# Replacements in a minibinder against UPF0237 protein ENN33_10635

The target was UPF0237 protein ENN33_10635 from Ignavibacteria, possibly a single domain of it.

Target sequence: MEKFPADDSTPASNELAEGRVIITSFGLNEPGIVAAITKSLSEAKCDIQDISQKLMEEFFTMIMIVDITNSPKDFKELQQELKEVAEKLNIKIYLQHEDVFRMMHRL

Starting binder: SREERERLLEEFAPILDEIIEGYKPDLREIIRRASEGGGESDDEVEEKLEKMVEALSRLMFEKYARLL

Folding the sequences together gives this model.
């Protein structure tokens, strides 16, 4: 008898918050916004792969590509944490998982 | 492939437009909030909205292209 339900934890069968998200943020530009957002992502063990921003008078828009595969937090937990960051900074932050766009268009 | 990527980007453009349309109320709110301190007219708010929408659209398209 060598077959346990060995829980090889087959990665394909379980709850990896895999893949990348696009994070969109915008609001009134102030020093420290990027630092606060990237600090939250780093503490969640997210890998920030790209950042682009555009400044327009007193406003900013910023979009990031972030790999969440190694985060102990899932997509919804990250959404909630970044919502709290956005409220403290008085800006807007939105997350879109890359697979949602792929699935919406492949059908 | 490059051709497949370009085709997928064309399919994504309408969805990106819908997402940005969904952001417009928030963009207006942010602009109006700053304007109440500065006294800007509704026309000036809409002009700033158009600039932010164009910037956001260009950045979103660039990032989604990199995901493909």
């Amino acid at each position: 008898m060598e077959k346990f339900p060995a829980d090889d934890s087959t990665p394909a069968s379980n709850e990896l918050a895999e893949g990348r998200v696009i994070i969109t943020s915008f609001g009134l530009n102030e020093p420290g916004i990027v630092a606060a957002i990237t600090k939250s992502l780093s503490e969640a063990k997210c890998d920030i792969q790209d950042i682009s921003q555009k400044l327009m008078e007193e406003f900013f828009t910023m979009i990031m590509i972030v790999d969440i595969t190694n985060s102990p937090k899932d997509f919804k937990e990250l959404q909630q944490e970044l919502k709290e960051v956005a409220e403290k900074l008085n800006i807007k932050i939105y997350l879109q998982h890359e697979d949602v766009f792929r699935m919406m268009h492949r059908l | 492939s490059r051709e497949e990527r370009e085709r997928l980007l064309e399919e994504f453009a309408p969805i990106l437009d819908e997402i940005i349309e969904g952001y417009k109320p928030d963009l207006r709110e942010i602009i109006r909030r700053a304007s109440e301190g500065g006294g800007e007219s509704d026309d000036e708010v809409e002009e700033k909205l158009e600039k932010m929408v164009e910037a956001l659209s260009r950045l979103m398209f660039e990032k989604y292209a990199r995901l493909l």

All structures and binding effects described here were computed, and none were measured.

## L49F, L56I and L59R

The first trial, L49F with L56I and L59R, was predicted to weaken binding sharply. On the binder's second helix, Leu49 had no lasting target contact, Leu56 lay against the target's Phe26 and Thr61, and Leu59 met its Ser52, Gln53 and Ile63. The variant could not be placed reliably, perhaps because arginine brought charge into this close packing. The starting design remained the parent, the best design so far and the base for the next trial.

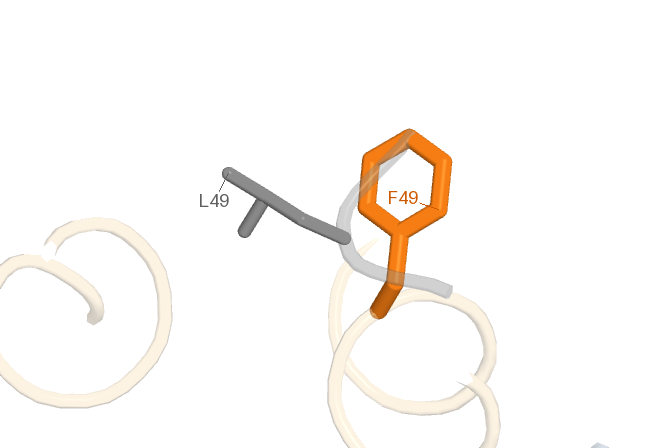
L49F overlaid on the parent's pose, with the old side chain gray, the new one orange and no target residue (blue in later close-ups) near enough to draw. In every panel, a dashed line is a polar contact in that particular model; only those that persist from model to model count as bonds in the text.

## I15Y, I30V and R33E

Together, I15Y, I30V and R33E left predicted binding about the same and were not kept. On the first helix, Tyr15 held the target's Met104 but lost Phe101, while Val30 preserved isoleucine's packing on Phe26, Gly27 and Phe59. Glu33 gave up arginine's hydrogen bonds to target Asn90, a loss possibly offset by a new salt bridge from binder Glu29 to target Lys92.

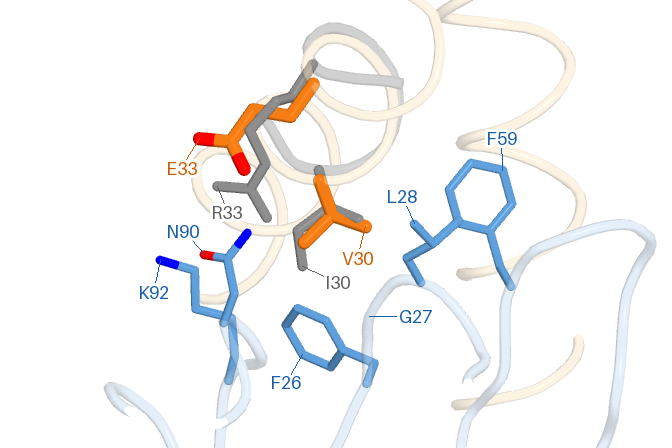
I30V and R33E near target Phe26, Phe59, Asn90 and Lys92.

## L56K, L59I and M60Y

Predicted binding fell steeply with L56K, L59I and M60Y. All three positions had faced the target's strands, with Met60 resting on its Ile63. No trustworthy complex emerged, but a buried lysine or a bulky tyrosine could plausibly have disrupted the fit.

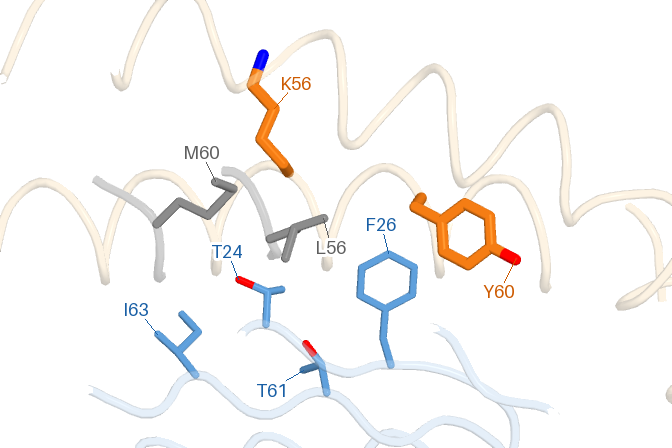
L56K and M60Y with target Thr24, Phe26, Thr61 and Ile63.

## E11H, A55D and R66W

E11H, A55D and R66W were predicted to weaken binding greatly. In the parent, Glu11 grazed the target's His105, Ala55 sat against its Lys54, and Arg66 formed a salt bridge with its Asp50. Tryptophan cannot supply that charge, though the variant's uncertain position left the cause open.

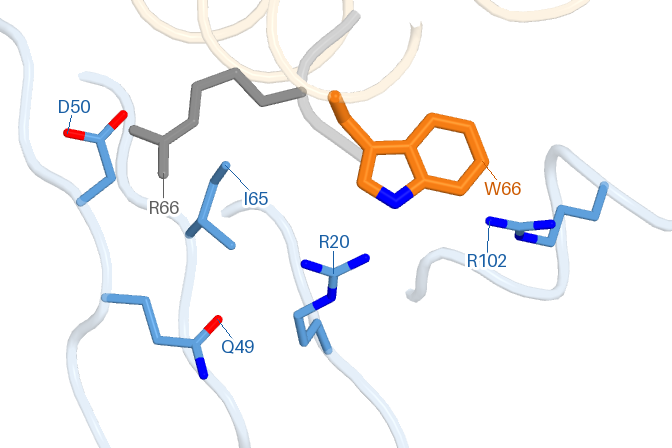
R66W overlaid on the parent's pose, near target Arg20, Asp50 and Ile65.

## K48S, M52L and A55Y

For K48S, M52L and A55Y, the prediction was much weaker binding. Lys48 had paired with Glu57 and Glu58 in a target loop, and Met52 had touched the target's Phe59. The model settled on no dependable arrangement. Serine's lack of charge, or crowding from tyrosine in place of little Ala55, may have contributed.

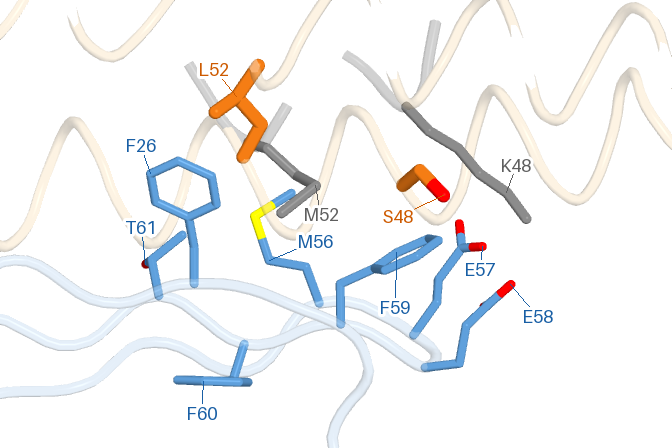
M52L and K48S overlaid on the parent's pose, beside target Glu57, Glu58 and Phe59.

## L27E, Y64N and R66Q

Combining L27E, Y64N and R66Q was predicted to weaken binding severely. Leu27 had covered the target's Phe26, and Tyr64 its Ile22 and Phe101. Polar replacements probably suited these greasy surfaces poorly, and glutamine removed the charge facing target Asp50, but there was no reliable structure to check.

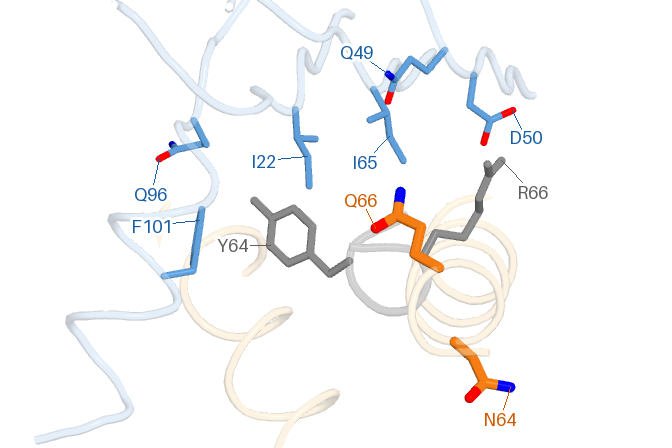
Y64N and R66Q overlaid on the parent's pose, near target Ile22, Asp50 and Phe101.

## I15Y, M60L and K63A

I15Y, M60L and K63A were predicted to strengthen binding, and this design became the parent. Lys63 had made a salt bridge to the target's Asp50 and a hydrogen bond to its Ser52, whereas Ala63 simply nestled against Ile22 and Ile65. Leu60 only brushed the target, and Tyr15 again touched its Met104. Elsewhere, binder Phe12 gained Met104 and binder Leu68 gained Phe101. A small nonpolar residue may suit the target's isoleucines better than lysine, though no replacement was tested alone.

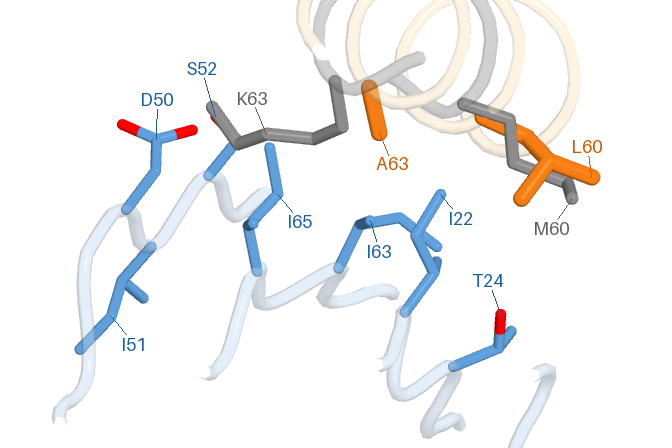
K63A and M60L with target Ile22, Asp50, Ser52, Ile63 and Ile65.

## A13G, L56I and L59R

A large drop in predicted binding followed A13G, L56I and L59R. Ala13 had no regular target contact, although glycine can loosen a helix. As in the first trial, the variant lacked a convincing placement, casting suspicion on the shared replacement of the two leucines over the target's strands.

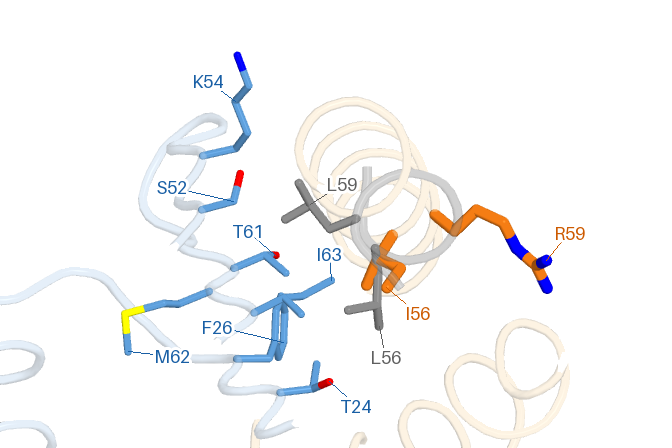
L56I and L59R near target Phe26, Ser52, Thr61 and Ile63.

## Y23R, E44V and Y64H

Y23R, E44V and Y64H were predicted to weaken binding markedly. Arg23 lost tyrosine's packing against the target's Thr24, Phe26 and Tyr94, while position 44 stayed out of contact. The binder shifted, and His64 left target Ile22, keeping Phe101 and reaching Arg102 and His105. Losing the ring at position 23 may have unseated the first helix.

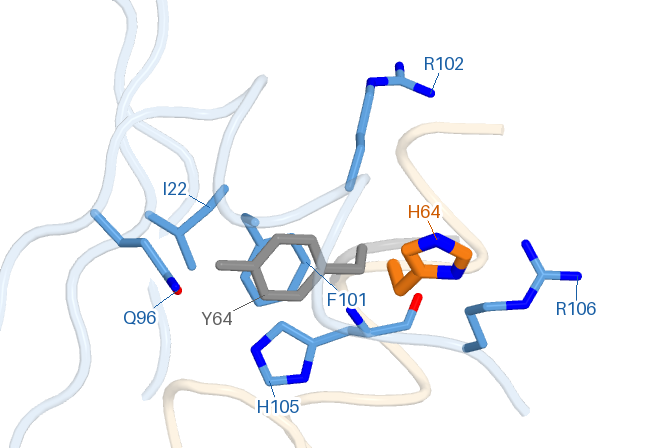
Y64H near target Ile22, Phe101, Arg102 and His105.

## L8K, F12V and L59R

With L8K, F12V and L59R, binding was predicted to be far weaker. Leu8 and Phe12 had leaned on the target's last helix, at His105 and at Phe101 and Met104 respectively. Like the earlier Arg59 variants, this one had no credible bound position, suggesting that arginine fitted poorly there.

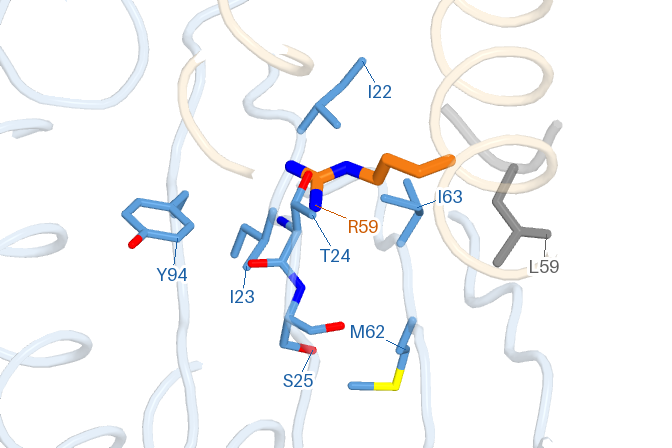
L59R overlaid on the parent's pose, near target Ile22, Thr24 and Ile63.

## L8I, M52F and L60K

The trial of L8I, M52F and L60K was predicted to weaken binding substantially, and it left the binder's placement unresolved. Leu60 had only skimmed the target's Ile22, Thr24 and Ile63, yet lysine may have been costly in such nonpolar surroundings. Changed shapes at positions 8 and 52, opposite target His105 and Phe59, could also have mattered.

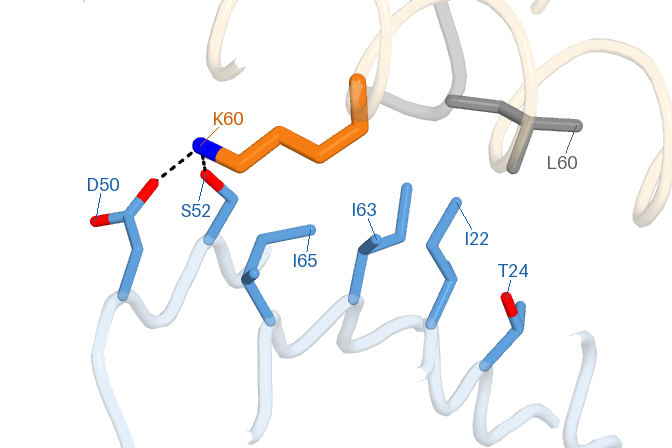
L60K with target Ile22, Thr24 and Ile63.

## F12V, G37K and Y64H

Stronger binding was predicted for F12V, G37K and Y64H, making this design the new parent. Val12 kept the target's Phe101 but released Met104, and His64 retained tyrosine's contacts with Ile22 and Phe101. Loop residue 37 still had no steady contact, while binder Leu67 regained target Ile65. These small changes did not clearly explain the gain. They did suggest that the earlier losses involving F12V and Y64H owed more to the accompanying replacements.

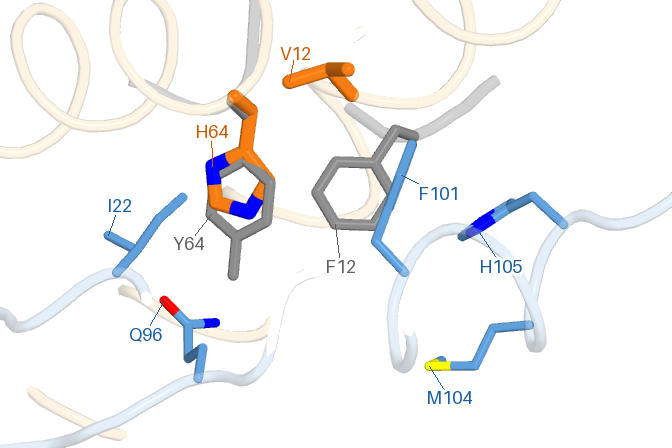
Y64H and F12V near target Ile22, Phe101 and Met104.

## Y23F, K48H and R66K

Y23F, K48H and R66K were predicted to weaken binding. Phe23 kept tyrosine's packing partners, and Lys66 preserved the salt bridge to target Asp50. His48, however, traded salt bridges with target Glu57 and Glu58 for a hydrogen bond to Glu57 and contact with Phe59. The lost charge was a plausible cause.

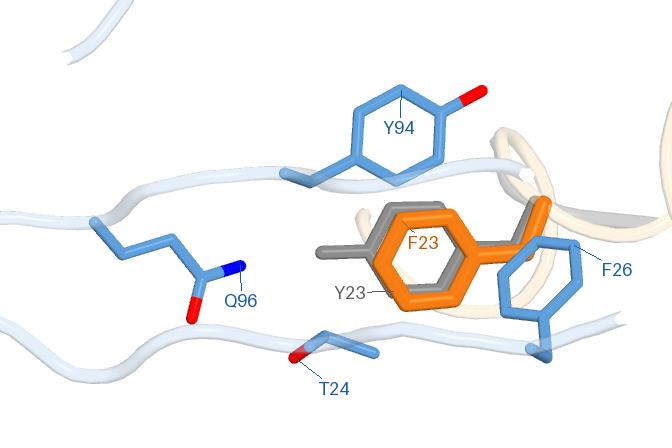
Y23F with target Thr24, Phe26 and Tyr94.

## V12T, E18Q and L68M

Predicted binding declined with V12T, E18Q and L68M. The more polar Thr12 left the target's Phe101 and barely reached Met104, while the terminal Met68 touched His105 instead of Phe101. Position 18 stayed clear of the target, so reduced cover of Phe101 seemed the likeliest explanation.

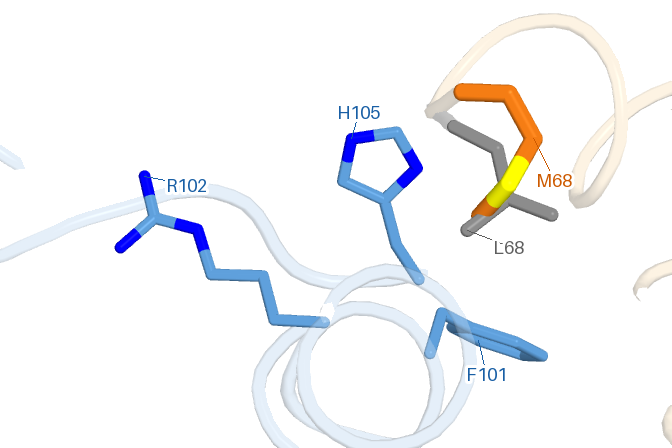
L68M beside target Phe101, Arg102 and His105.

## K48R, K51V and R66K

K48R, K51V and R66K made little difference to predicted binding, and the parent stayed. Arg48 maintained the salt bridges to target Glu57 and Glu58, as did Lys66 with Asp50, suggesting that either basic side chain could serve. Position 51 was marginal both before and after.

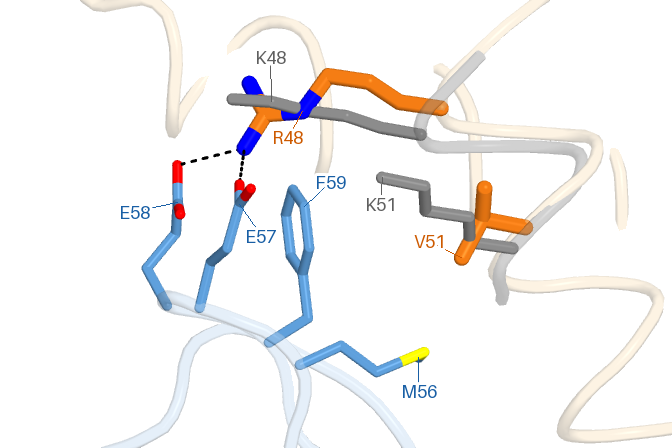
K48R and K51V with target Met56, Glu57, Glu58 and Phe59.

## E18D, I30S and K48E

Binding was predicted to weaken drastically under E18D, I30S and K48E. Ser30 scarcely reached the target's Phe26, Gly27 and Phe59, which isoleucine had covered. Glu48 lost the salt bridges and presumably was repelled by the target's acidic loop. Asp18, like the glutamate before it, made no lasting contact.

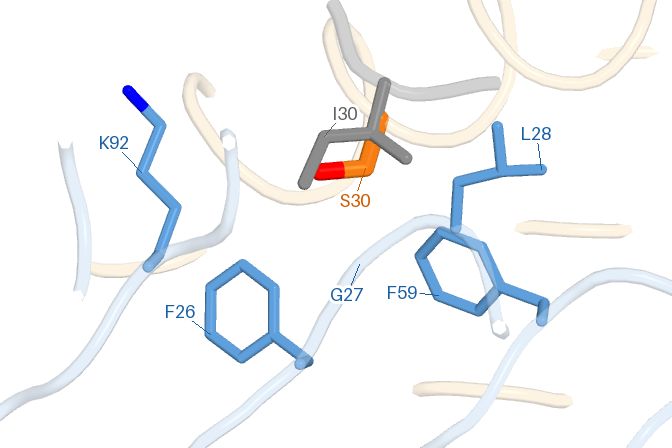
I30S near target Phe26, Gly27 and Phe59.

## V12L, D26W and L56T

V12L, D26W and L56T were predicted to weaken binding. Leu12 still touched the target's Phe101. Trp26 spread across more surface but sacrificed aspartate's salt bridge to target Lys92 and hydrogen bond to Tyr94. Thr56 hydrogen-bonded to target Thr61 but lost Phe26, as did binder Leu27 and Ile30. The new contacts apparently did not repay these losses.

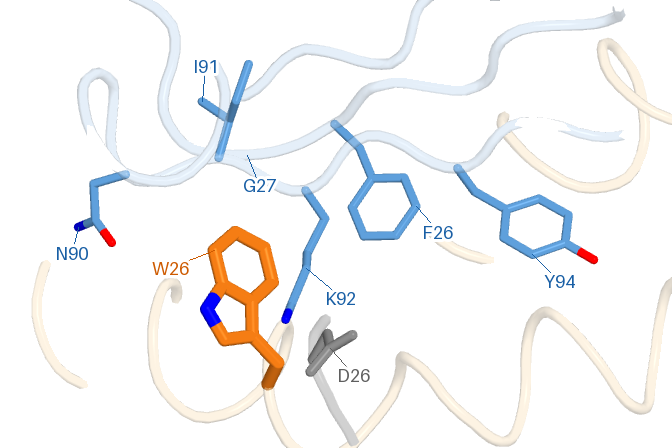
D26W with target Phe26, Asn90, Lys92 and Tyr94.

## Y15L, Y23I and K51R

The prediction for Y15L, Y23I and K51R was weaker binding. In this parent, Tyr15 hydrogen-bonded to the target's Gln96 and lay against Phe101, Met104 and His105, of which leucine kept only Phe101. Ile23 lost target Thr24. Arg51 gained a salt bridge to target Glu57, seemingly too little to make up for the missing tyrosines.

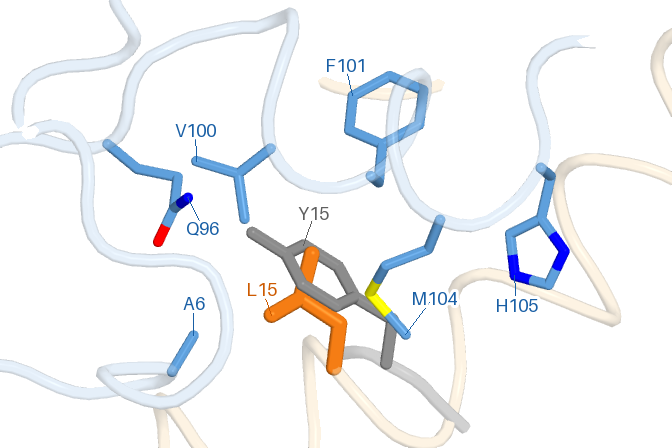
Y15L near target Gln96, Phe101, Met104 and His105.

## E18K, I30Y and A34R

E18K, I30Y and A34R were predicted to weaken binding. Tyr30 reached the target's Asn90 and Ile91, hydrogen-bonding to their backbones, but left Phe59. Arg34 kept alanine's contact with target Phe59 and added Glu58 without a salt bridge, while Lys18 stayed out of contact. The contacts offered no clear reason for the decline.

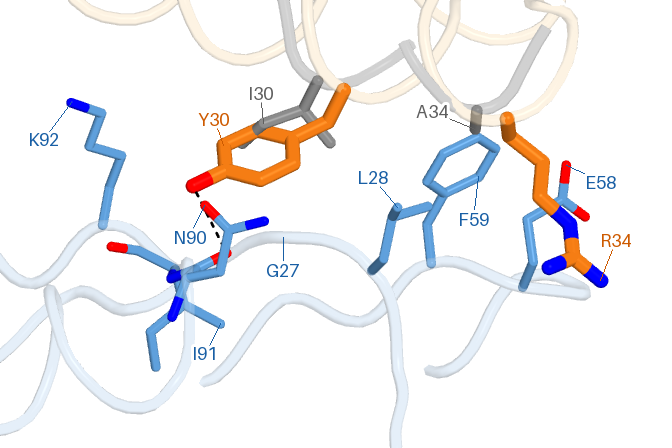
I30Y and A34R with target Glu58, Phe59, Asn90 and Ile91.

## The resulting design

The best design carried F12V, I15Y, G37K, M60L, K63A and Y64H. It had a confidently modelled interface and was predicted to bind more strongly than the starting binder.

Final sequence: SREERERLLEEVAPYLDEIIEGYKPDLREIIRRASEKGGESDDEVEEKLEKMVEALSRLLFEAHARLL

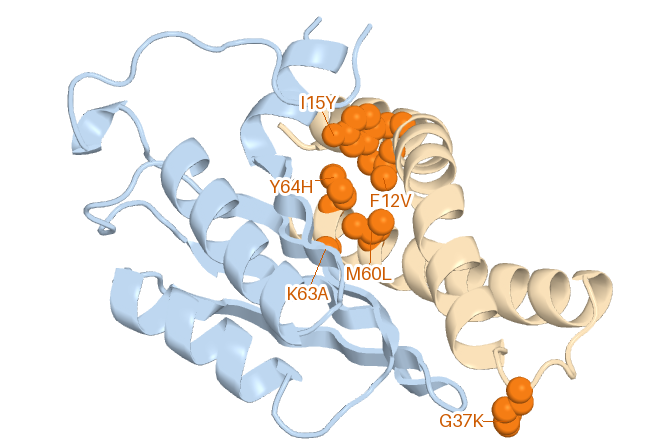
The final complex, with the target pale blue, the binder pale orange and the replaced side chains as orange spheres.

## What this target wants from a binder

Because replacements always came in groups, preferences at single positions remain inferences.

The predictions favored nonpolar cover over the target's strands, from binder Leu27, Ile30, Leu56, Leu59, Leu60, Ala63 and Leu67, along with an aromatic ring at position 23. Valine appeared tolerable at position 30. Target Phe101 was best served by a cluster of binder Val12, Tyr15, His64 and Leu68.

Around that core, the predictions favored complementary charges: lysine or arginine at binder position 48 for target Glu57 and Glu58, either one at 66 for Asp50, and aspartate at 26 for Lys92 and Tyr94.

They disfavored designs with charged residues at binder positions 56, 59 or 60, serine at 30, or no positive charge at 48. Larger side chains that merely added contacts, such as binder Trp26 and Tyr30, came with no predicted gain.